Client: Which surface of LppU, a Mycolicibacterium lipoprotein, does my minibinder have to cover?

Consultant: A patch of strands and loops that mixes tyrosines, valines and prolines with acidic side chains. Every structure and binding effect we discuss is a computed prediction, not a measurement.

Client: The target sequence is: MKAGDCLKMSGTYEHPDASRVECGSNASNYKVISVLTGADQCPVDVDTYYSVRSAFSEETQTLCLDIDWITGGCMSIDPVNDKDPYRVDCADSSAPHRQRATEVLHGVSNVDQCASGVGYAYSERQFTVCVEDVS

My starting binder is: RLSAEELVELAERVLERFRAAGVEVDAVEFLRAVREEYAEQSGSFLSNTRMQIAKRALARYKREQRQ

Modelled complex:
């Protein structure tokens, strides 16, 4: 795995499953931002991380991950249940919590400039993904 | 795994530490501290999607400081 690769993260919090997939595909929910040796080295504003340990150490590789945002595309994001977001058709009424990514604002770490007033700010890396609820 | 209410309470405790120390609140340092405490208290990683709850607490705090 390297920076720029994309993943399908699935399974449970206790037993996660990660596989490499094509970025922007229906299966992709995360993009690798960096590969480091510990989660504490990830930018504070990453969306999550995935760590793999070898038989010789407790932690040898950590993938720092953002949601694989696609402008115009939709993700189902359920922060209450702390489940991994997943890509959905924007019109799929059977999928809850659908949010369409509308714009990426650079140099901005708040949602005030989003037309909807809603989005996800990345305060350390200074960008904001604006979304709109289409559920 | 903290509830939204518990996360607000955690964020407010972190803000109180900055206030008690007399230090201007830096957003990145605040978010780092919240993530650290969340991991210590819950054993879980605080995702950026849930971090928005803590960001709202910071915005409220800054509005009150301008008064």
């Amino acid at each position: 795995m390297k920076a720029g690769d994309c993943l399908k993260m699935s399974g449970t919090y206790e037993h996660p499953d990660a596989s490499r997939v094509e970025c922007g595909s229906n299966a992709s929910n995360y993009k690798v931002i960096s590969v480091l040796t510990g989660a504490d080295q990830c930018p504070v504003d990453v969306d999550t991380y995935y760590s793999v340990r070898s038989a010789f150490s407790e932690e040898t590789q950590t993938l720092c991950l953002d949601i694989d945002w696609i402008t115009g595309g939709c993700m189902s994001i359920d922060p209450v249940n702390d489940k991994d977001p997943y890509r959905v058709d924007c019109a799929d009424s059977s999928a809850p919590h659908r949010q369409r990514a509308t714009e990426v604002l650079h140099g901005v770490s708040n949602v005030d400039q989003c037309a909807s007033g809603v989005g996800y700010a990345y305060s350390e890396r200074q960008f904001t993904v604006c979304v709109e609820d289409v559920s | 795994r903290l509830s939204a209410e518990e996360l607000v309470e955690l964020a407010e405790r972190v803000l109180e530490r900055f206030r008690a120390a007399g230090v201007e609140v830096d957003a990145v340092e605040f978010l780092r501290a919240v993530r650290e405490e969340y991991a210590e208290q819950s054993g879980s990683f605080l995702s950026n999607t849930r971090m928005q709850i803590a960001k709202r607490a910071l915005a409220r705090y800054k509005r009150e400081q301008r008064q």

That design is the baseline until a mutant beats it. Will the target be bound less tightly after T49S?

Consultant: Yes, less tightly, the prediction says. The mutation removes a methyl group in the binder's third helix. Neither version settles into a reliable pose, so contacts offer no explanation.

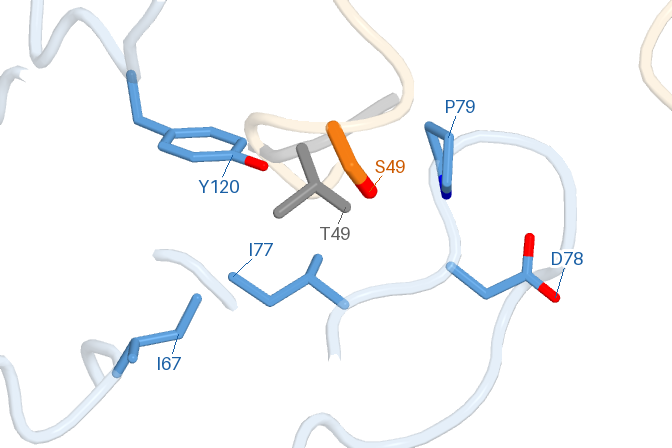
T49S near target I77, D78 and P79, with the old side chain gray, the new one orange and target residues blue, as in all close-ups. Here and below, any dashes link polar atoms that lie close in one sampled model; the text follows the consensus of the predictions, so the two can differ.

Client: Would the binder bind better or worse after L31M/R32L/N48M/K55L?

Consultant: Worse, as modelled. These mutations in the second and third helices remove positive charge and add hydrophobic surface, but the binder's placement remains uncertain.

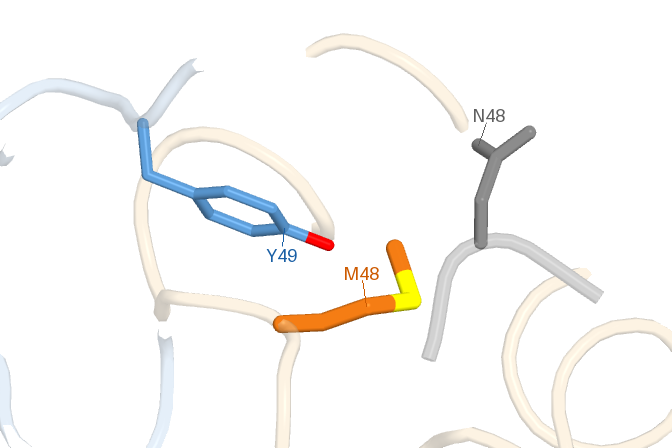
N48M near target Y49, with the old binder laid onto the new pose.

Client: Does V14I/F45E/N48Q/K62L weaken or strengthen the association?

Consultant: It is predicted to weaken it. The mutations touch the first helix, the third and the loop before it. With no trustworthy pose, I cannot blame any one.

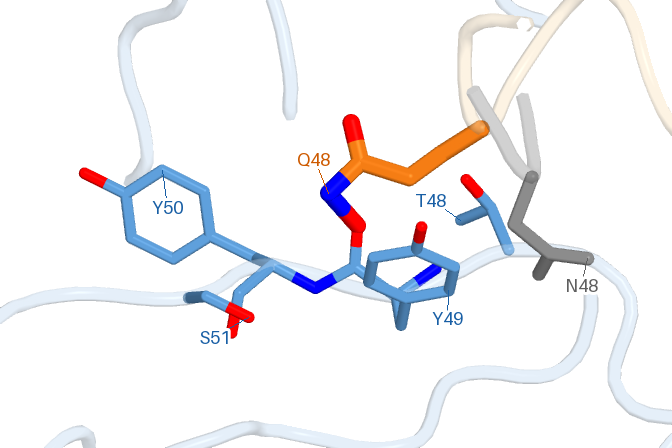
N48Q near target T48, Y49 and Y50, with the old binder overlaid on the new pose.

Client: Is R32I/G43I/Q52A likely to be harmful to binding?

Consultant: No, likely neutral. All three make the binder less polar, yet no dependable pose emerges. The starting design remains the baseline.

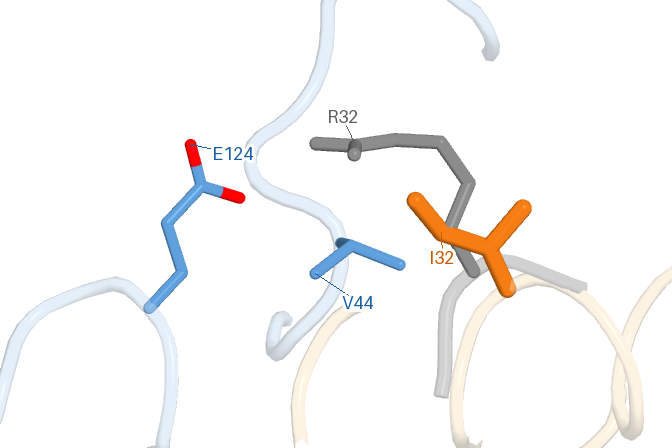
R32I beside target V44 and E124.

Client: Is binding impaired by F45P/N48A/T49S?

Consultant: Not at all; predicted binding is greatly enhanced, and a defined pose appears. The binder's P45, in the loop before the third helix, rests against target Y13 and Y49. Its A48 nestles among target Y30, D47, T48, I67 and P85, with a backbone-to-backbone hydrogen bond to D47. Its S49 lies against target P79 and hydrogen-bonds to D82 and the K83 backbone.

Proline may stiffen the loop while the smaller side chains let the helix approach closely. T49S alone was unfavorable, so its effect seems to depend on context. All three carry forward as the baseline.

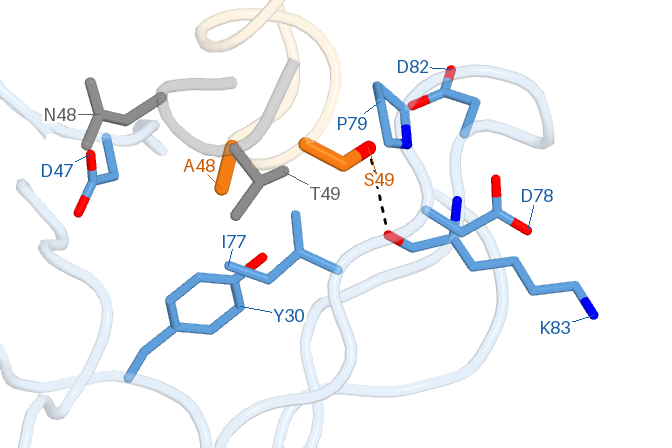
N48A and T49S among target Y30, D47, P79 and D82, with the old binder overlaid on the new pose.

Client: Would you label Q52A a gain, a loss or neutral?

Consultant: A large predicted gain, and the new baseline. In the third helix, glutamine both touched and hydrogen-bonded to target Y120; alanine keeps only the packing. Some backbone hydrogen bonds at binder positions 48 to 50 disappear, but binder M51 now meets target D47, K55 bonds to the target's D45 backbone, and R56 bonds to target Q99. The smaller residue probably lets the helix seat better.

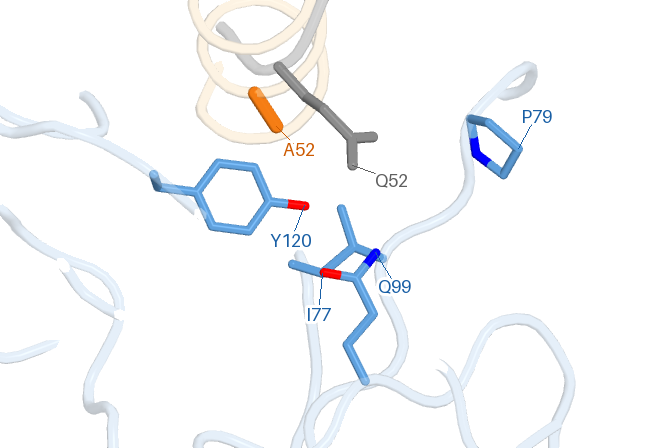
Q52A near target I77, P79, Q99 and Y120.

Client: Will the target be held less tightly after A52I?

Consultant: Yes, much less tightly in the model. Isoleucine adds target I77 to the Y120 contact, but binder K55 leaves Y120, R56 loses target Q99, and R32 leaves target V44. Since glutamine also trails alanine, I infer that this position has little room.

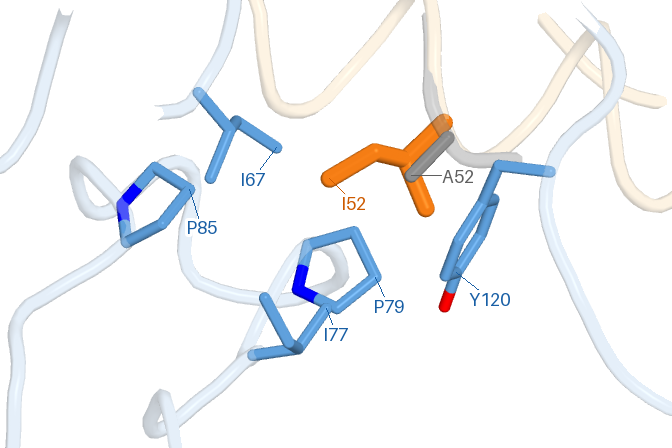
A52I among target I77, P79 and Y120.

Client: Would binding be better or worse after R56V/A59L/R63Y?

Consultant: Far worse, by prediction, with no reliable pose left. In the third helix, R56 packed against target Y120 and hydrogen-bonded to it and Q99, bonds that valine's side chain cannot make. Binder A59 and R63 only grazed the target around V111. R56V is the natural suspect, though it is not tested alone.

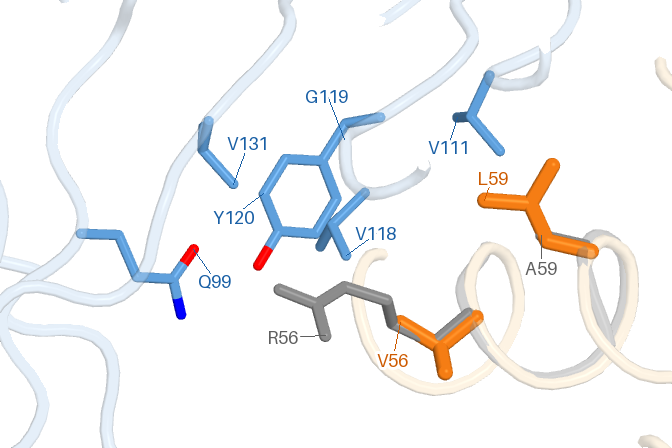
R56V and A59L near target Q99, V111 and Y120, with the mutant laid onto the baseline pose.

Client: Does A4L/L31A/K62M/R66H weaken or strengthen the association?

Consultant: It weakens the computed association sharply, and the pose becomes uncertain. Binder L31, in the second helix, covered target V44 and D45, and R66 formed a salt bridge with target D112. Alanine is short and histidine mostly uncharged, so either could be costly. Binder A4 and K62 had only glancing contacts.

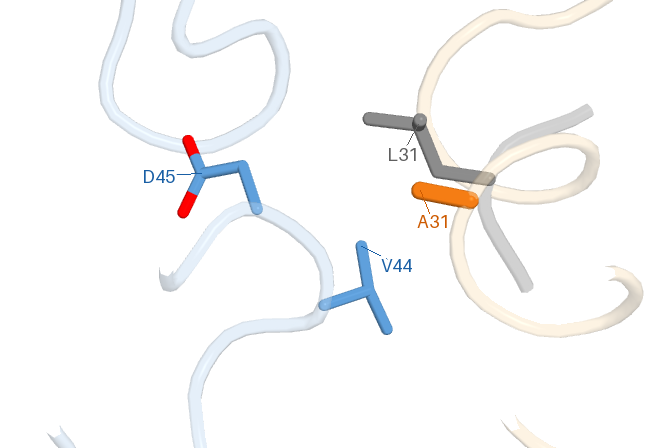
L31A beside target V44 and D45.

Client: Is S3T/E36R/R50H likely to harm binding?

Consultant: No, it is expected to be neutral, so the baseline stays. Binder positions 3 and 36 make no lasting target contact. Histidine at 50 gives up arginine's hydrogen bond to the target's V80 backbone but still lies against D82, suggesting that bond is dispensable.

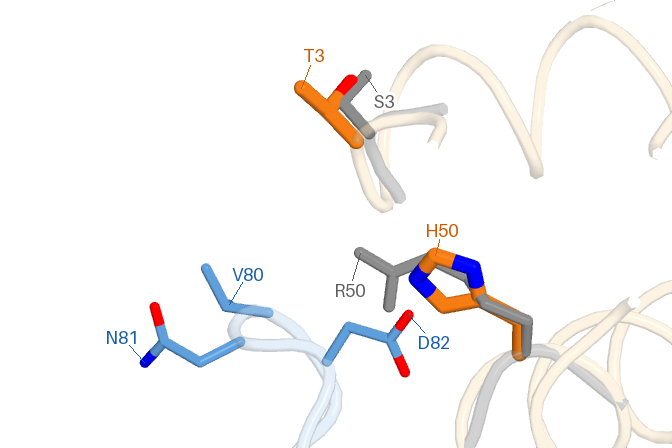
R50H and S3T, with target V80, N81 and D82.

Client: Is binding impaired by I53E?

Consultant: No, it is predicted to be preserved. This third-helix isoleucine only brushed target P79. Glutamate packs against it, and binder R50 gains a bond to the P79 backbone, without a net benefit. The baseline is unchanged.

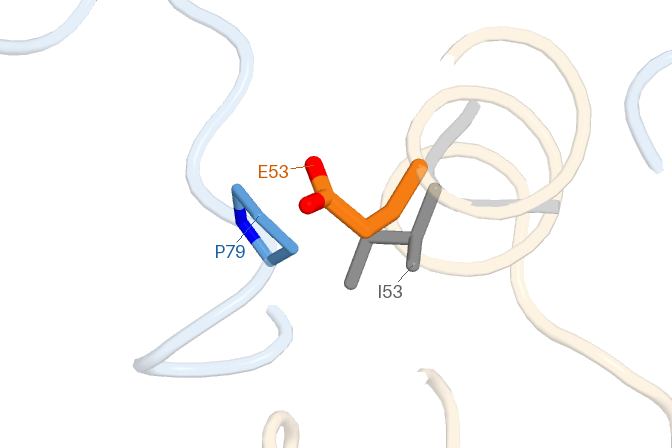
I53E beside target P79.

Client: Is R32K/R50K/M51Y/K55E a gain, a loss or neutral?

Consultant: A large modelled loss, leaving no dependable pose. Binder K55 paired with target D47, bonded to the D45 backbone and lay against Y120, so glutamate there would bring negative charge to an acidic patch. But binder R32 on target V44, R50 on D82 and M51 on D47 change too, so the cause is not isolated.

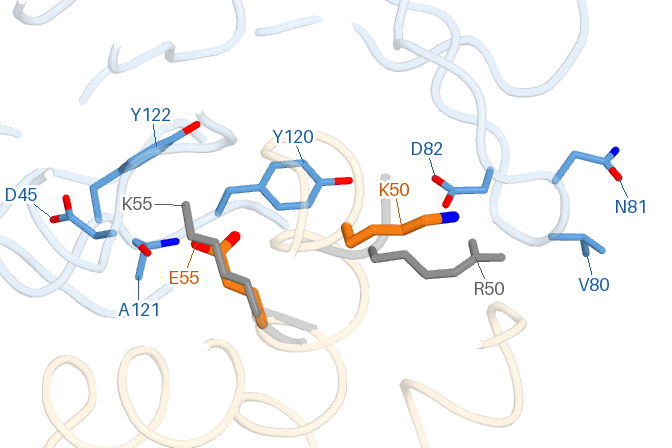
R50K and K55E near target D45, D82 and Y120, with the mutant laid onto the baseline pose.

Client: Will the target be bound less tightly after R66D?

Consultant: Yes, far less tightly, as computed. At the end of the third helix, a salt bridge to target D112 gives way to two neighboring negative charges. Attraction turning into repulsion is the likely reason.

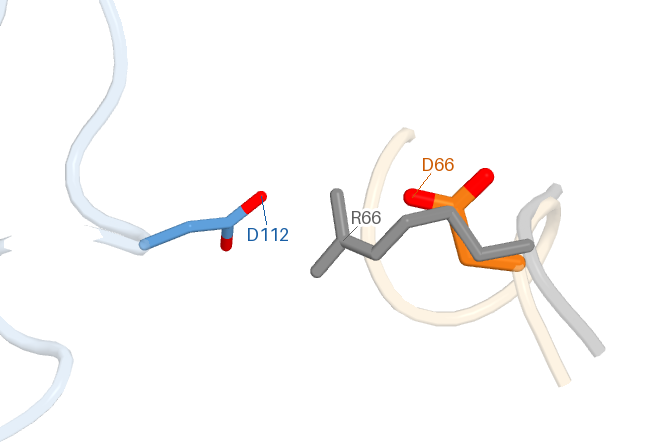
R66D beside target D112.

Client: Would the binder bind better or worse after A20E?

Consultant: Neither; predicted binding is similar. This first-helix position makes no steady contact with the target as either residue. We keep the baseline.

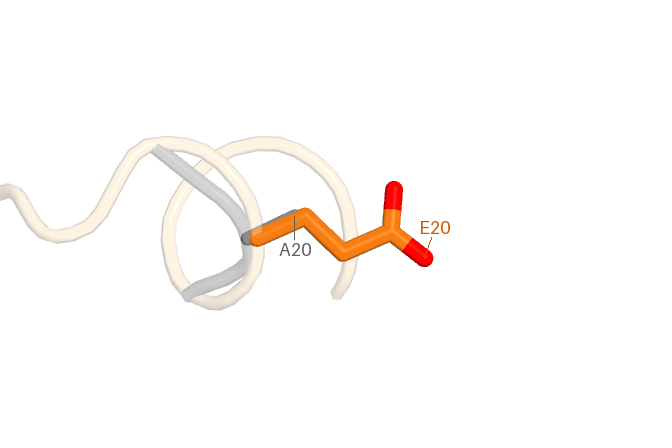
A20E, with no target residue close enough to draw.

Client: Does R1A/S49A/R66I weaken or strengthen the association?

Consultant: It weakens it greatly in the prediction. Without its hydroxyl, binder position 49 loses the hydrogen bond to target D82, while isoleucine at 66 abandons target D112. Binder R1's light touch on target Y13 and D82 also goes, and binder K55 and R56 no longer pack against Y120. Losing polar anchors at both ends of the third helix plausibly explains it.

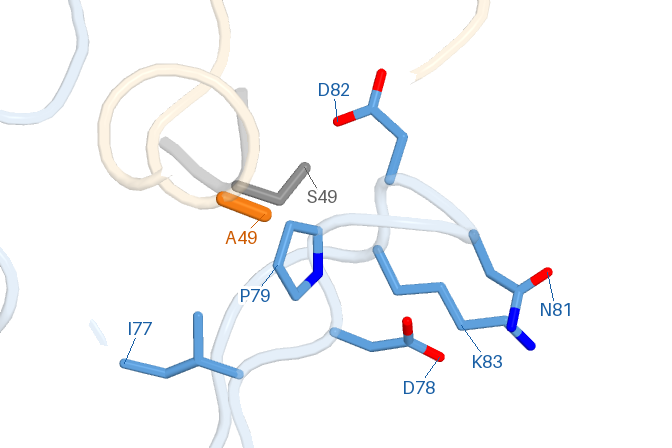
S49A near target D78, P79, D82 and K83.

Client: Is A4L/E36R/R50H/I53E likely to be harmful?

Consultant: No, likely beneficial, and it becomes the baseline. In the first helix, leucine packs against target P79 and V80, which alanine only skimmed. Binder H50 contacts target P79 and D82, and bonds to the backbone of P79 instead of V80. Binder E53 just brushes P79, and R36 has no steady contact. Binder R35 shifts its hydrogen bonds from the target's V44 and V46 backbone to that of C42 and P43.

The other three mutations appeared in neutral mutants, which points toward A4L. That remains an inference, since it is never made alone and also appeared in an unfavorable combination.

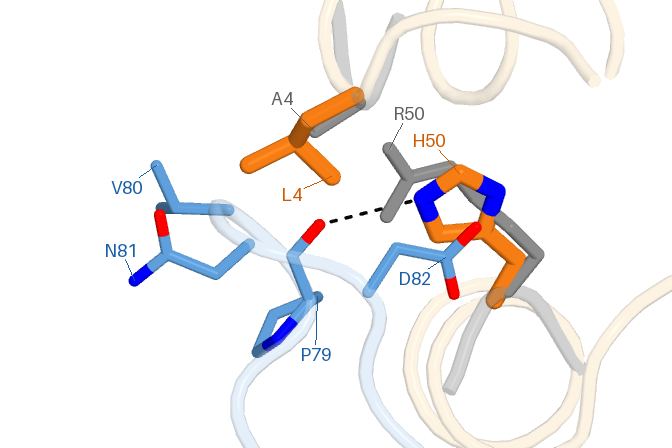
R50H and A4L near target P79, V80 and D82.

Client: Is binding impaired by L4M?

Consultant: Yes, heavily impaired in the model. Methionine keeps target V80 but loses P79, and binder S49 loses both its P79 packing and its D82 hydrogen bond. New bonds to the target backbone apparently do not compensate. Leucine's branched shape seems to fit this loop better.

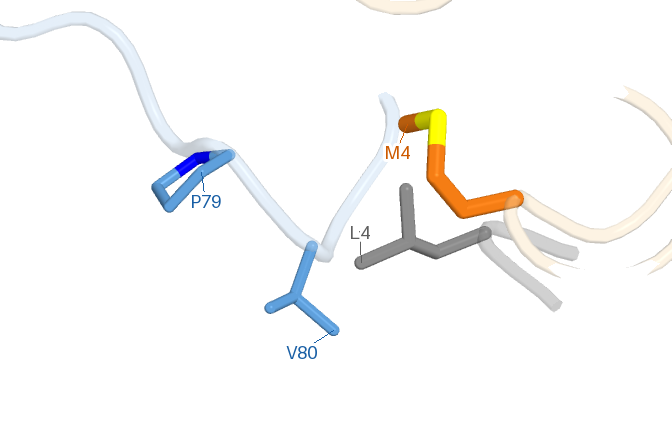
L4M beside target P79 and V80.

Client: How would you label M51A: gain, loss or neutral?

Consultant: A predicted loss. Methionine lay against target D47, which alanine hardly reaches. Binder R32 also leaves target V44, and R56 loses a salt bridge to target D133. Unlike neighboring position 52, this one appears to benefit from a longer side chain.

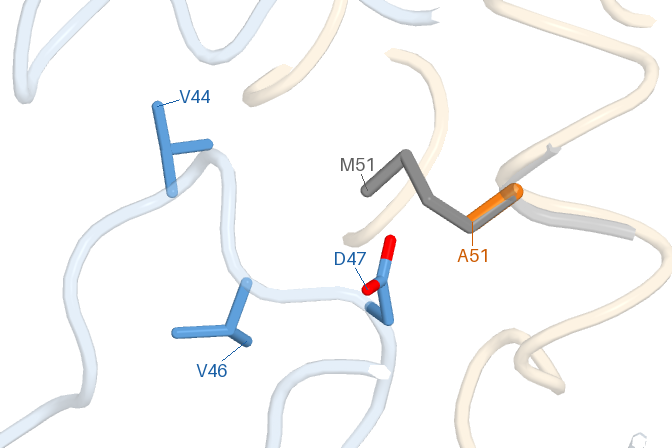
M51A near target V44, V46 and D47.

Client: Which design comes out best overall?

Consultant: The one carrying A4L/E36R/F45P/N48A/T49S/R50H/Q52A/I53E, with a confidently modelled interface and far better predicted binding than the start. Its sequence is: RLSLEELVELAERVLERFRAAGVEVDAVEFLRAVRREYAEQSGSPLSASHMAEAKRALARYKREQRQ

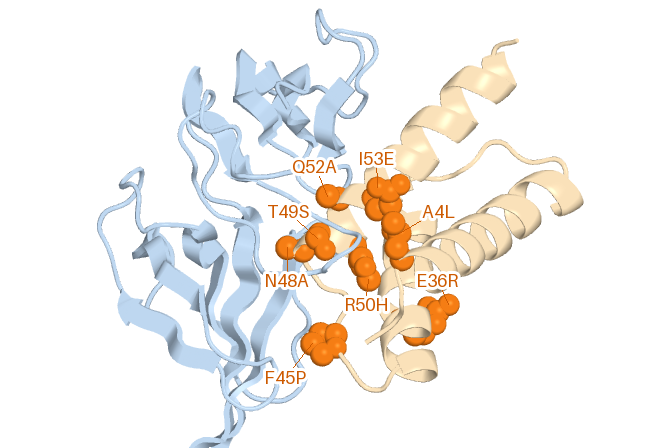
The whole final complex, with the target pale blue, the binder pale orange and side chains that differ from the start as orange spheres.

Client: What does this target want from a binder?

Consultant: The predictions favor a closely seated third helix, with alanine at 52 against target Y120 and methionine at 51 against target D47. Binder P45, A48 and S49, supported as a group, fit the helix's start, where serine bonds to target D82. Leucine suits position 4, over target P79 and V80, while binder L31, R32 and R35 cover the target loop around V44.

They also favor positive side chains facing the target's acids: binder K55 at D47, R56 at D133 and R66 at D112, with the most direct evidence for R66. Binder positions 20, 36, 50 and 53 look tolerant of the substitutions tried. The models argue against bulk at 52, methionine at 4, alanine at 51, and negative charge facing target D112.